The target was a DUF1871 family protein from Streptomyces sp. TRM68367.

Target sequence: MQPVDVHSNLRFLLNEWDPVGVADTVQDEYDCLIDPLLTRLRAGAGRAAIGEFLGSELEDHFALDPQPQEVDQLADRLVAWWSTIGAA

Starting nanobody binder, numbered sequentially along the chain: QVQLQESGGGLVQAGGSLRLSCAASGNTDSIKGYGWYRQAPGKEREFVAGIVRGLTYYADSVKGRFTISRDNAKNTVYLQMNSLKPEDTAVYYCAAWKRFSSDYYWGQGTQVTVSS

Predicted starting complex, target first:
């Protein structure tokens, strides 16, 4: 196990964001995003790359029409989060 | 602007229990969830537990021993820590993300020390 449980932490952050609006009843709606996001963050992806991935997944996988600001906010949070836990 | 204040830390023997509180004040209406993090000396800050509305999330190292809960009337989140181990010794931080903000809000931390 990593010194920080990044998988459970990211799962929490995605459900805190909750673009579909189901976090009241479902905890695993965004689990398909976790490993791809971790792979990108471990490879040093910045906000733009994370945002592009999130936007693409919201449109293609979740059939949403995401607002750019909403995607950029999570991308910023994930990059900042990754730096805060000392994994960067 | 949101302020978070932790309390309830202290010294406890292994196997004991503590209950941490995190009181939120200020403009809290758009906070969807709260998290607890901890940082031991010389280590990275790590996730402990989170709550989004009524659903809970736990790090594997604390699952079954710690319980996060929330009192919306008091704008307070709790961390009940049971079966404490020396490895749980750390400063515990409360955190929240306000919707439509890029900032993650942090408390000042409360020390938990578990003696063997």
């Amino acid at each position: 196990m990593q010194p920080v449980d990044v998988h459970s932490n990211l799962r929490f952050l995605l459900n805190e964001w909750d673009p579909v609006g189901v976090a009241d009843t479902v905890q695993d709606e965004y689990d398909c995003l976790i490993d791809p996001l971790l792979t990108r963050l471990r490879a040093g992806a910045g906000r733009a790359a994370i945002g592009e991935f999130l936007g693409s997944e919201l449109e293609d996988h979740f059939a949403l029409d995401p607002q750019p600001q909403e995607v950029d906010q999570l991308a910023d949070r994930l990059v900042a989060w990754w730096s805060t836990i000392g994994a960067a | 602007q949101v302020q978070l204040q932790e309390s309830g830390g202290g010294l406890v023997q292994a196997g004991g229990s503590l209950r941490l509180s995190c009181a939120a004040s200020g403009n809290t209406d758009s906070i969807k969830g709260y998290g607890w993090y901890r940082q031991a000396p010389g280590k990275e800050r790590e996730f402990v537990a989170g709550i989004v509305r009524g659903l809970t999330y736990y790090a594997d190292s604390v699952k079954g021993r710690f319980t996060i809960s929330r009192d919306n009337a008091k704008n307070t989140v709790y961390l009940q820590m049971n079966s404490l181990k020396p490895e749980d010794t750390a400063v515990y931080y409360c955190a929240a993300w306000k919707r439509f903000s890029s900032d993650y809000y942090w408390g000042q931390g409360t020390q938990v020390t578990v003696s063997s």

All structures and binding effects described here were predicted by computation, not measured in a laboratory.

## Step 1: W97->L

The binder's W97, in CDR3, lay against E16, W17, L74 and R77 of the target. Predicted binding after W97->L was stronger, and the variant became the working design.

L97 kept E16 and R77, gave up W17 and L74, and reached the target's F12. A compact, branched side chain probably fitted between that aromatic ring and the neighboring charged residues better than a broad indole did.

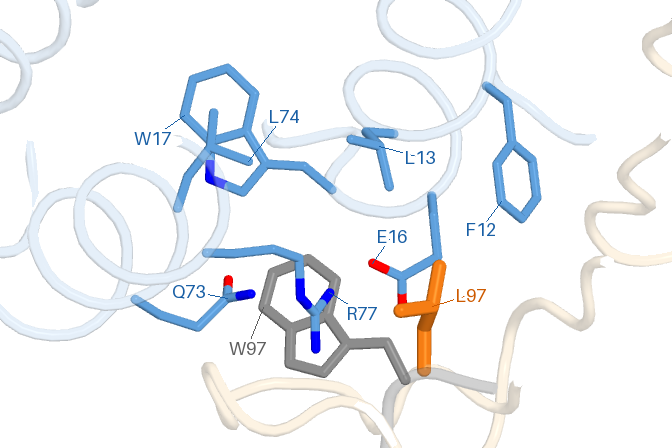
W97->L near target F12, E16, W17, L74 and R77, with the old side chain in gray, the new one in orange and target residues in blue. Dashes in these pictures mark polar contacts in a single prediction; the text follows the consensus of the predictions, so the two can differ.

## Step 2: L97->F

The same position, where leucine touched the target's F12, E16 and R77, next received phenylalanine. The L97->F variant's affinity was estimated to be far lower than that of the working design, so leucine stayed.

F97 touched the target's F12, L13 and E16 but not R77. The binder's Y58 lost its backbone hydrogen bond to target S8, while its Y104 left target L13 and bonded to the backbone of R77. Both aromatics had now fared worse than leucine, suggesting that shape mattered more here than hydrophobic area.

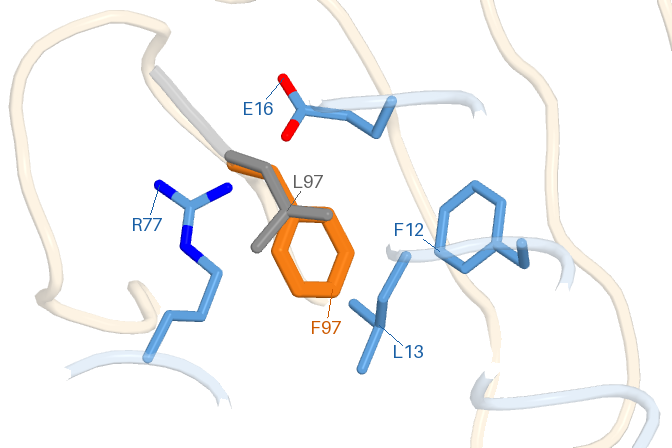
L97->F beside target F12, L13, E16 and R77.

## Step 3: K32->R + G33->A + S102->P + Y104->L

In the binder's CDR1, K32 rested on the target's E16 and G33 grazed it. In CDR3, S102 lay against target D76 and R77, and Y104 against L13, R77 and W81. Computationally, the binder carrying all four replacements bound favorably compared with the working design, and all were carried forward.

R32 added a salt bridge to E16, and A33 nestled against F12 and E16. P102 kept serine's partners, while L104 made no steady contact. Charge pairing, closer packing and a stiffer loop were all plausible contributors, but this step could not separate them.

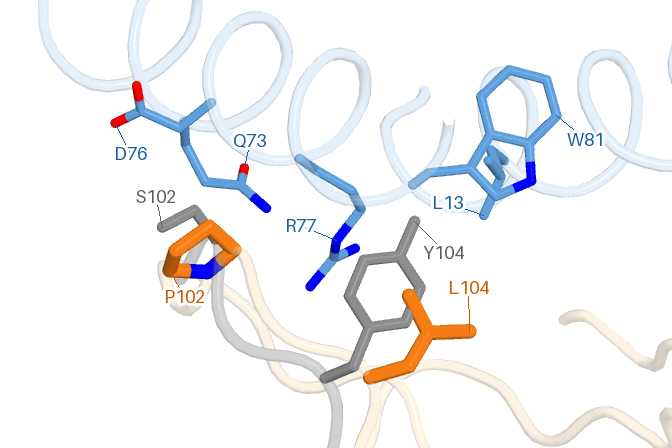
S102->P and Y104->L with target L13, Q73, D76, R77 and W81.

## Step 4: P102->L

The binder's P102 sat against the target's helical residues D76 and R77. The binder with P102->L was predicted to underperform the working design, and proline was retained.

L102 touched only D76, and the binder's L97 also lost contact with R77. Proline restricts the backbone, so removing it may have loosened the CDR3 conformation that held both positions against the helix.

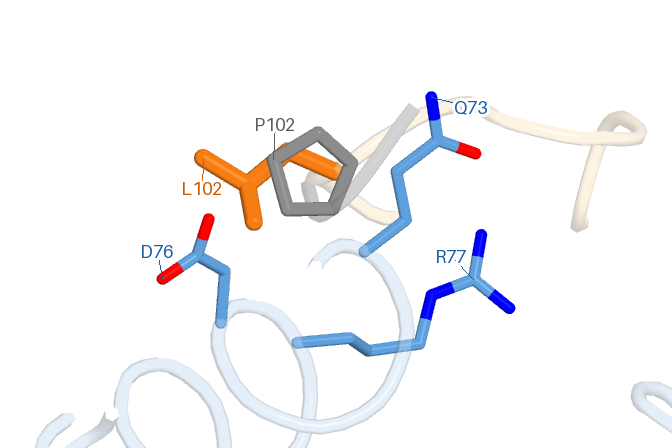
P102->L near target Q73, D76 and R77.

## Step 5: R32->K

The binder's R32, which packed on and formed a salt bridge with the target's E16, was returned to lysine. The R32->K variant's computed affinity sank below that of the working design, so arginine stayed.

K32 still touched E16 and hydrogen-bonded to its backbone, but the salt bridge was gone. Positive charge alone was apparently not enough: arginine's longer reach and flat guanidinium group probably paired better with this carboxylate. This reversal supported a share for K32->R in the gain of step 3.

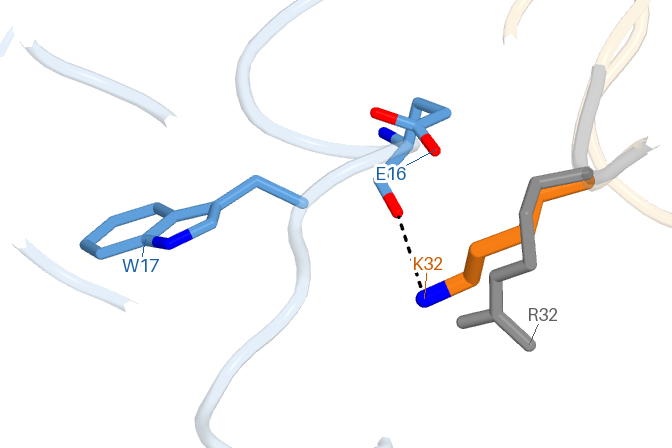
R32->K beside target E16 and W17.

## Step 6: G50->T

G50, in the binder's CDR2, made only glancing contact with the target's F12. Predicted binding after G50->T was much weaker, and the replacement was dropped.

The variant had no reliable bound structure from which to read contacts. Glycine may have left room for the F12 ring that a branched threonine would crowd, or it may have supported the local fold.

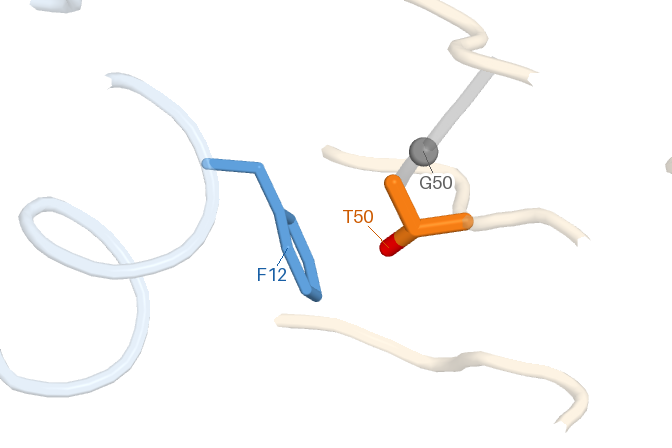
G50->T beside target F12.

## Step 7: A33->F

The methyl group of the binder's A33 lay against the target's F12 and E16. The A33->F variant's affinity was estimated to be far below that of the working design, which kept alanine.

No binding arrangement could be assigned with confidence. Both glycine and alanine had been accommodated here, so the likely explanation was a space too small for a phenyl ring.

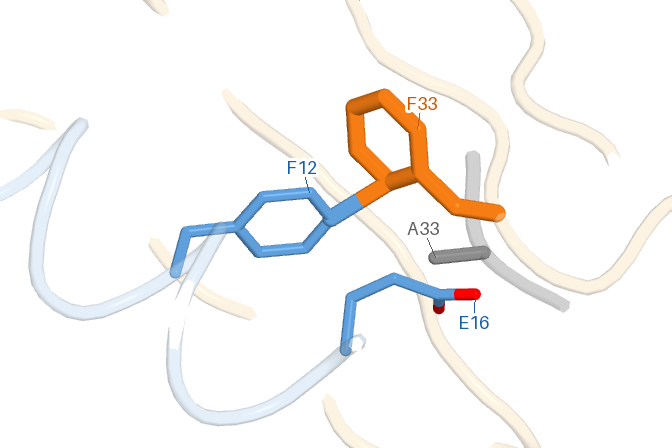
A33->F with target F12 and E16.

## Step 8: R32->K + G35->Y + Y57->W + L97->M

The binder's R32 paired with the target's E16, and its G35, also in CDR1, just brushed F12. Y57 in CDR2 covered target R11, F12, N15 and Q27, while L97 touched F12, E16 and R77. Computationally, the binder carrying these replacements bound very unfavorably compared with the working design, and none was kept.

Its position on the target was uncertain. R32->K had already been unfavorable alone, though less severely. The other replacements all bordered F12, and the added bulk at 35 and 57 may have crowded it, but none could be blamed individually.

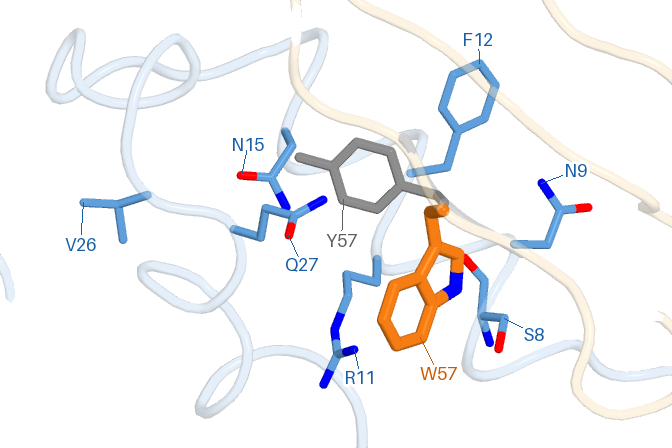
Y57->W, with the variant laid onto the earlier design's pose, near target S8, N9, R11, F12, N15, V26 and Q27.

## Step 9: R32->Y + L55->F + R99->S + F100->M

Besides R32, the partner of target E16, this step changed the binder's L55, which lay along the target loop from D24 to Q27. In CDR3, R99 lightly touched target E16 and E70, and F100 skimmed Q69 and Q73. The binder with these replacements was predicted to underperform the working design by a wide margin and was set aside.

No dependable complex emerged. Removing two arginines that faced glutamates plausibly cost electrostatic attraction, although the effects of the individual replacements remained unresolved.

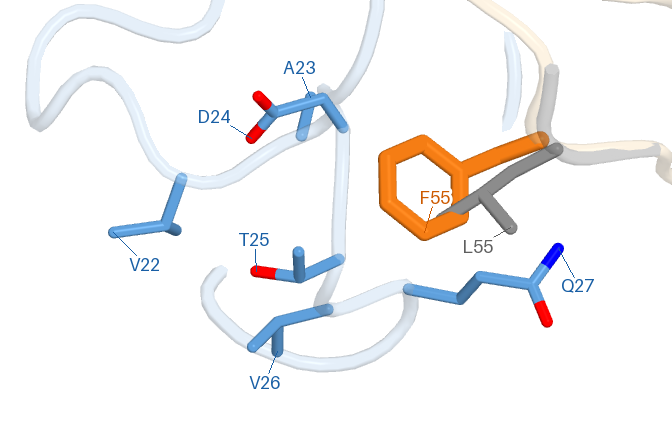
L55->F, with the variant laid onto the earlier design's pose, along target residues V22 to Q27.

## Step 10: A33->N + Y58->F + S101->T + P102->L

The binder's A33 packed on the target's F12 and E16, and its P102 on D76 and R77. The backbones of binder Y58 and S101 hydrogen-bonded to target S8 and R77, respectively. The variant's computed affinity fell far below that of the working design, which remained unchanged.

The model could not place this binder with confidence. P102->L had been detrimental alone, and asparagine may have been too large or polar for position 33, but the combination left the cause open.

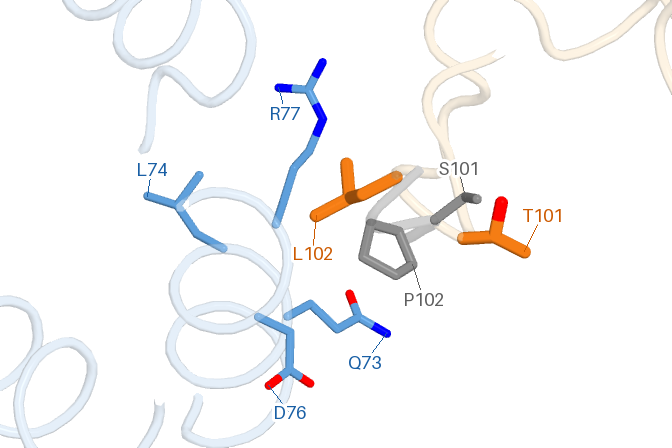
S101->T and P102->L near target Q73, L74, D76 and R77.

## Step 11: S101->Q

S101, in the binder's CDR3, held the target's R77 through a backbone hydrogen bond. Predicted binding after S101->Q was stronger, and this variant became the working design.

Q101 made the same backbone bond. Elsewhere, the binder's R32 gained a hydrogen bond to the backbone of target W17, while its E44 and P102 lost packing against target I85 and R77, respectively. The glutamine side chain had no contact that explained the gain, so a small adjustment of the loop or the binding orientation may have been responsible.

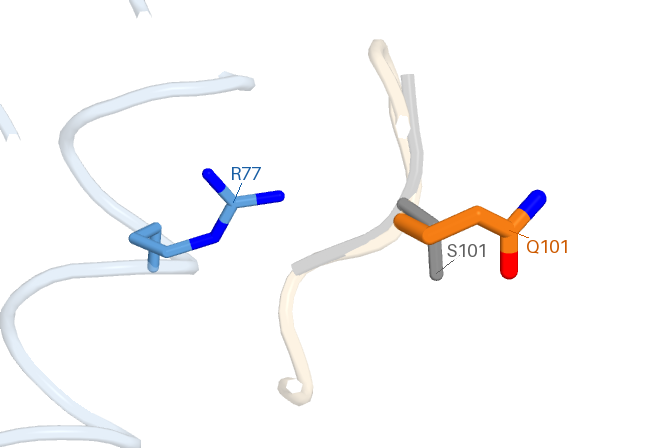
S101->Q beside target R77.

## Step 12: Y57->D

The ring of the binder's Y57 spread across the target's R11, F12, N15 and Q27. The Y57->D variant's affinity was estimated to be much lower than that of the working design, so tyrosine stayed.

D57 formed a salt bridge with R11 but lost the other partners. The binder's L55 also shifted from target D24 and T25 toward N15 and A23. A new charge pair, probably exposed to water, seemed a poor exchange for the broad packing of a well-fitted ring.

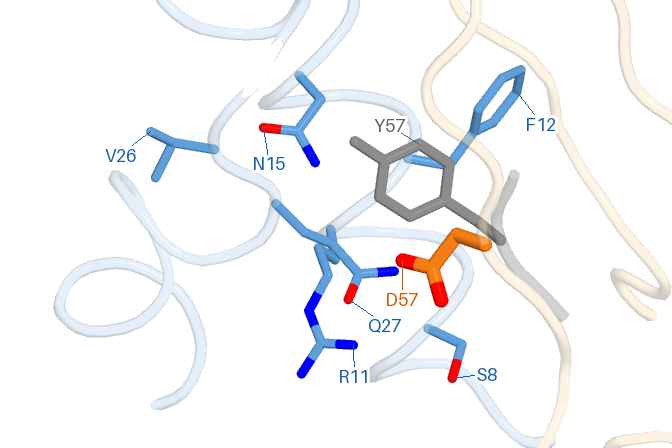
Y57->D with target S8, R11, F12, N15, V26 and Q27.

## Step 13: A59->G

A59, in the binder's CDR2, rested on D5 near the target's N terminus. Computationally, the binder carrying A59->G bound comparably to the working design, and alanine was left in place.

G59 only brushed target D5 and S8. The binder's S61 gained a hydrogen bond to D5, while its R32 lost the bond to the target's W17 backbone. Either these changes balanced or the methyl group contributed little at this edge of the interface.

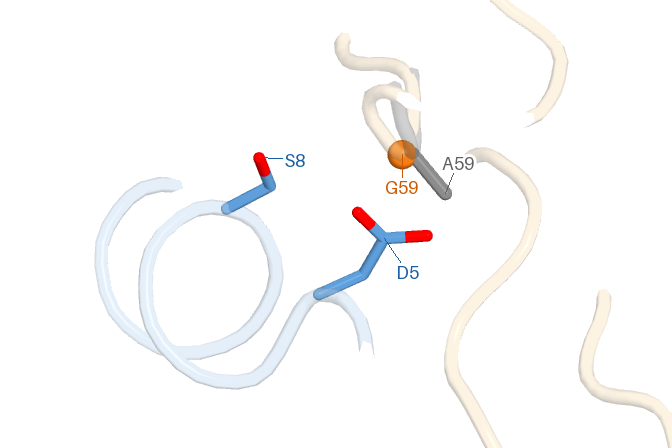
A59->G near target D5 and S8.

## Step 14: P102->S

The binder's P102 now packed on the target's D76 and made a backbone hydrogen bond to R77. The binder with P102->S was predicted to underperform the working design, so proline was kept.

S102 preserved both interactions. The binder's Q101 even gained a backbone bond to target Q73, and its L104 packed on R77, so the contacts did not explain the loss. With leucine and serine both inferior, proline's restraint on the loop was the likeliest common explanation.

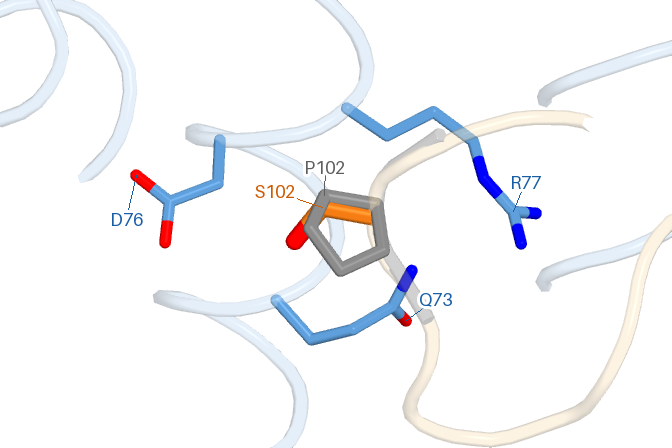
P102->S beside target Q73, D76 and R77.

## Step 15: L104->Y

L104, in the binder's CDR3, made only faint contact with the target's R77. The L104->Y variant's computed affinity dropped below that of the working design, and leucine was retained.

Y104 grazed target N9, L13, R77 and W81 without packing firmly on any. The contacts offered no clear cause, though the smaller leucine may have let the loop settle more easily. This reversal suggested that Y104->L had also helped in step 3.

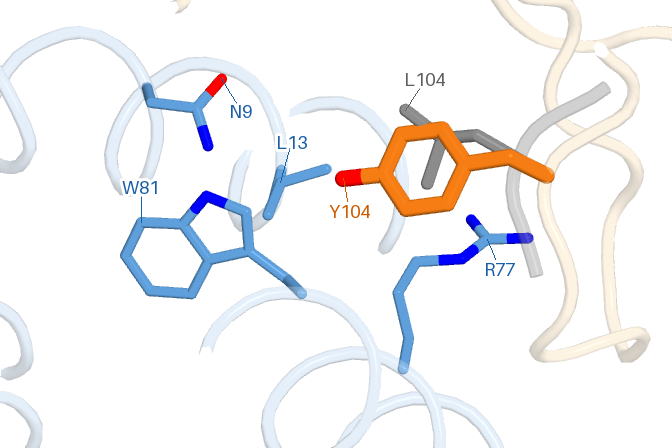
L104->Y with target N9, L13, R77 and W81.

## Step 16: R32->E

The binder's R32 packed on the target's E16, formed a salt bridge with it, and hydrogen-bonded to the backbones of E16 and W17. Predicted binding after R32->E was far weaker, and arginine stayed.

The binder adopted a different pose, with E32 only skimming target P3 and V4. Glutamate could not donate arginine's hydrogen bonds and would have faced a like charge at E16, which probably disfavored the original arrangement.

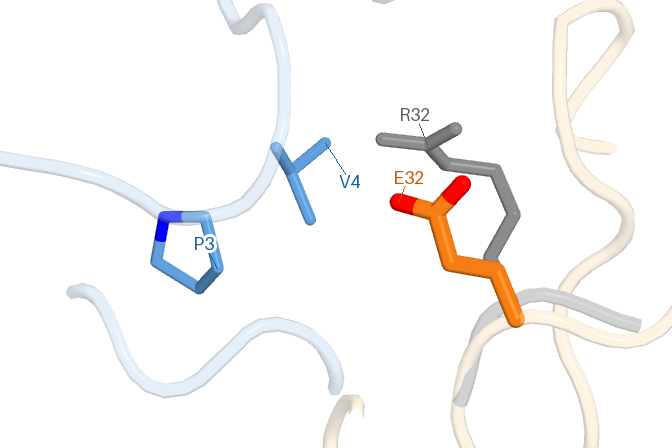
R32->E, with the old binder laid onto the new pose, near target P3 and V4.

## The resulting design and the target's preferences

The best design was that of step 11, carrying K32->R + G33->A + W97->L + S101->Q + S102->P + Y104->L. It was predicted to bind far better than the starting nanobody, with a confidently modelled interface.

Final sequence: QVQLQESGGGLVQAGGSLRLSCAASGNTDSIRAYGWYRQAPGKEREFVAGIVRGLTYYADSVKGRFTISRDNAKNTVYLQMNSLKPEDTAVYYCAALKRFQPDLYWGQGTQVTVSS

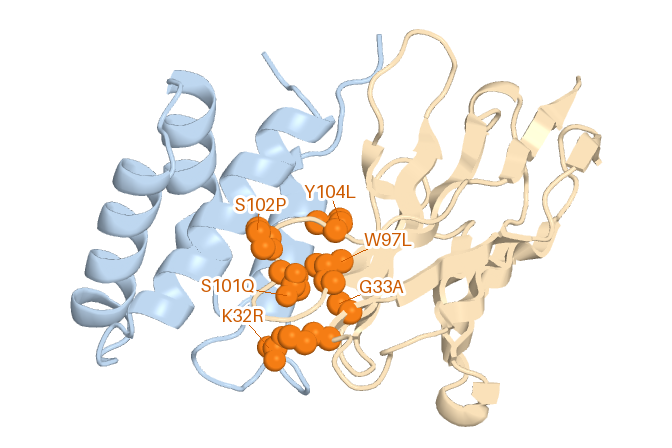
The whole final complex, with the target in pale blue, the binder in pale orange and the side chains that differ from the start as orange spheres.

The predictions favored a close fit around the target's F12 and E16. On the binder, this meant arginine at 32 to pair with E16, leucine rather than an aromatic at 97, tyrosine's broad ring at 57, and little bulk at 33 and 50, where alanine and glycine served. Along the target helix bearing D76 and R77, they favored glutamine at 101, proline at 102 and leucine at 104, apparently more for loop shape than for added contacts. Position 59 accepted alanine or glycine.

Other binder residues supported the modelled interface but were never varied alone. Y37 hydrogen-bonded to target N9, F47 and V52 packed on F12, L55 lay along the target's loop at D24, and F100 rested on Q69 and Q73. R53 and R99 formed salt bridges with target D18 and E70, respectively.

The predictions argued against crowding F12, placing a negative charge opposite E16, removing the proline from CDR3, and trading the packing of binder Y57 for a salt bridge.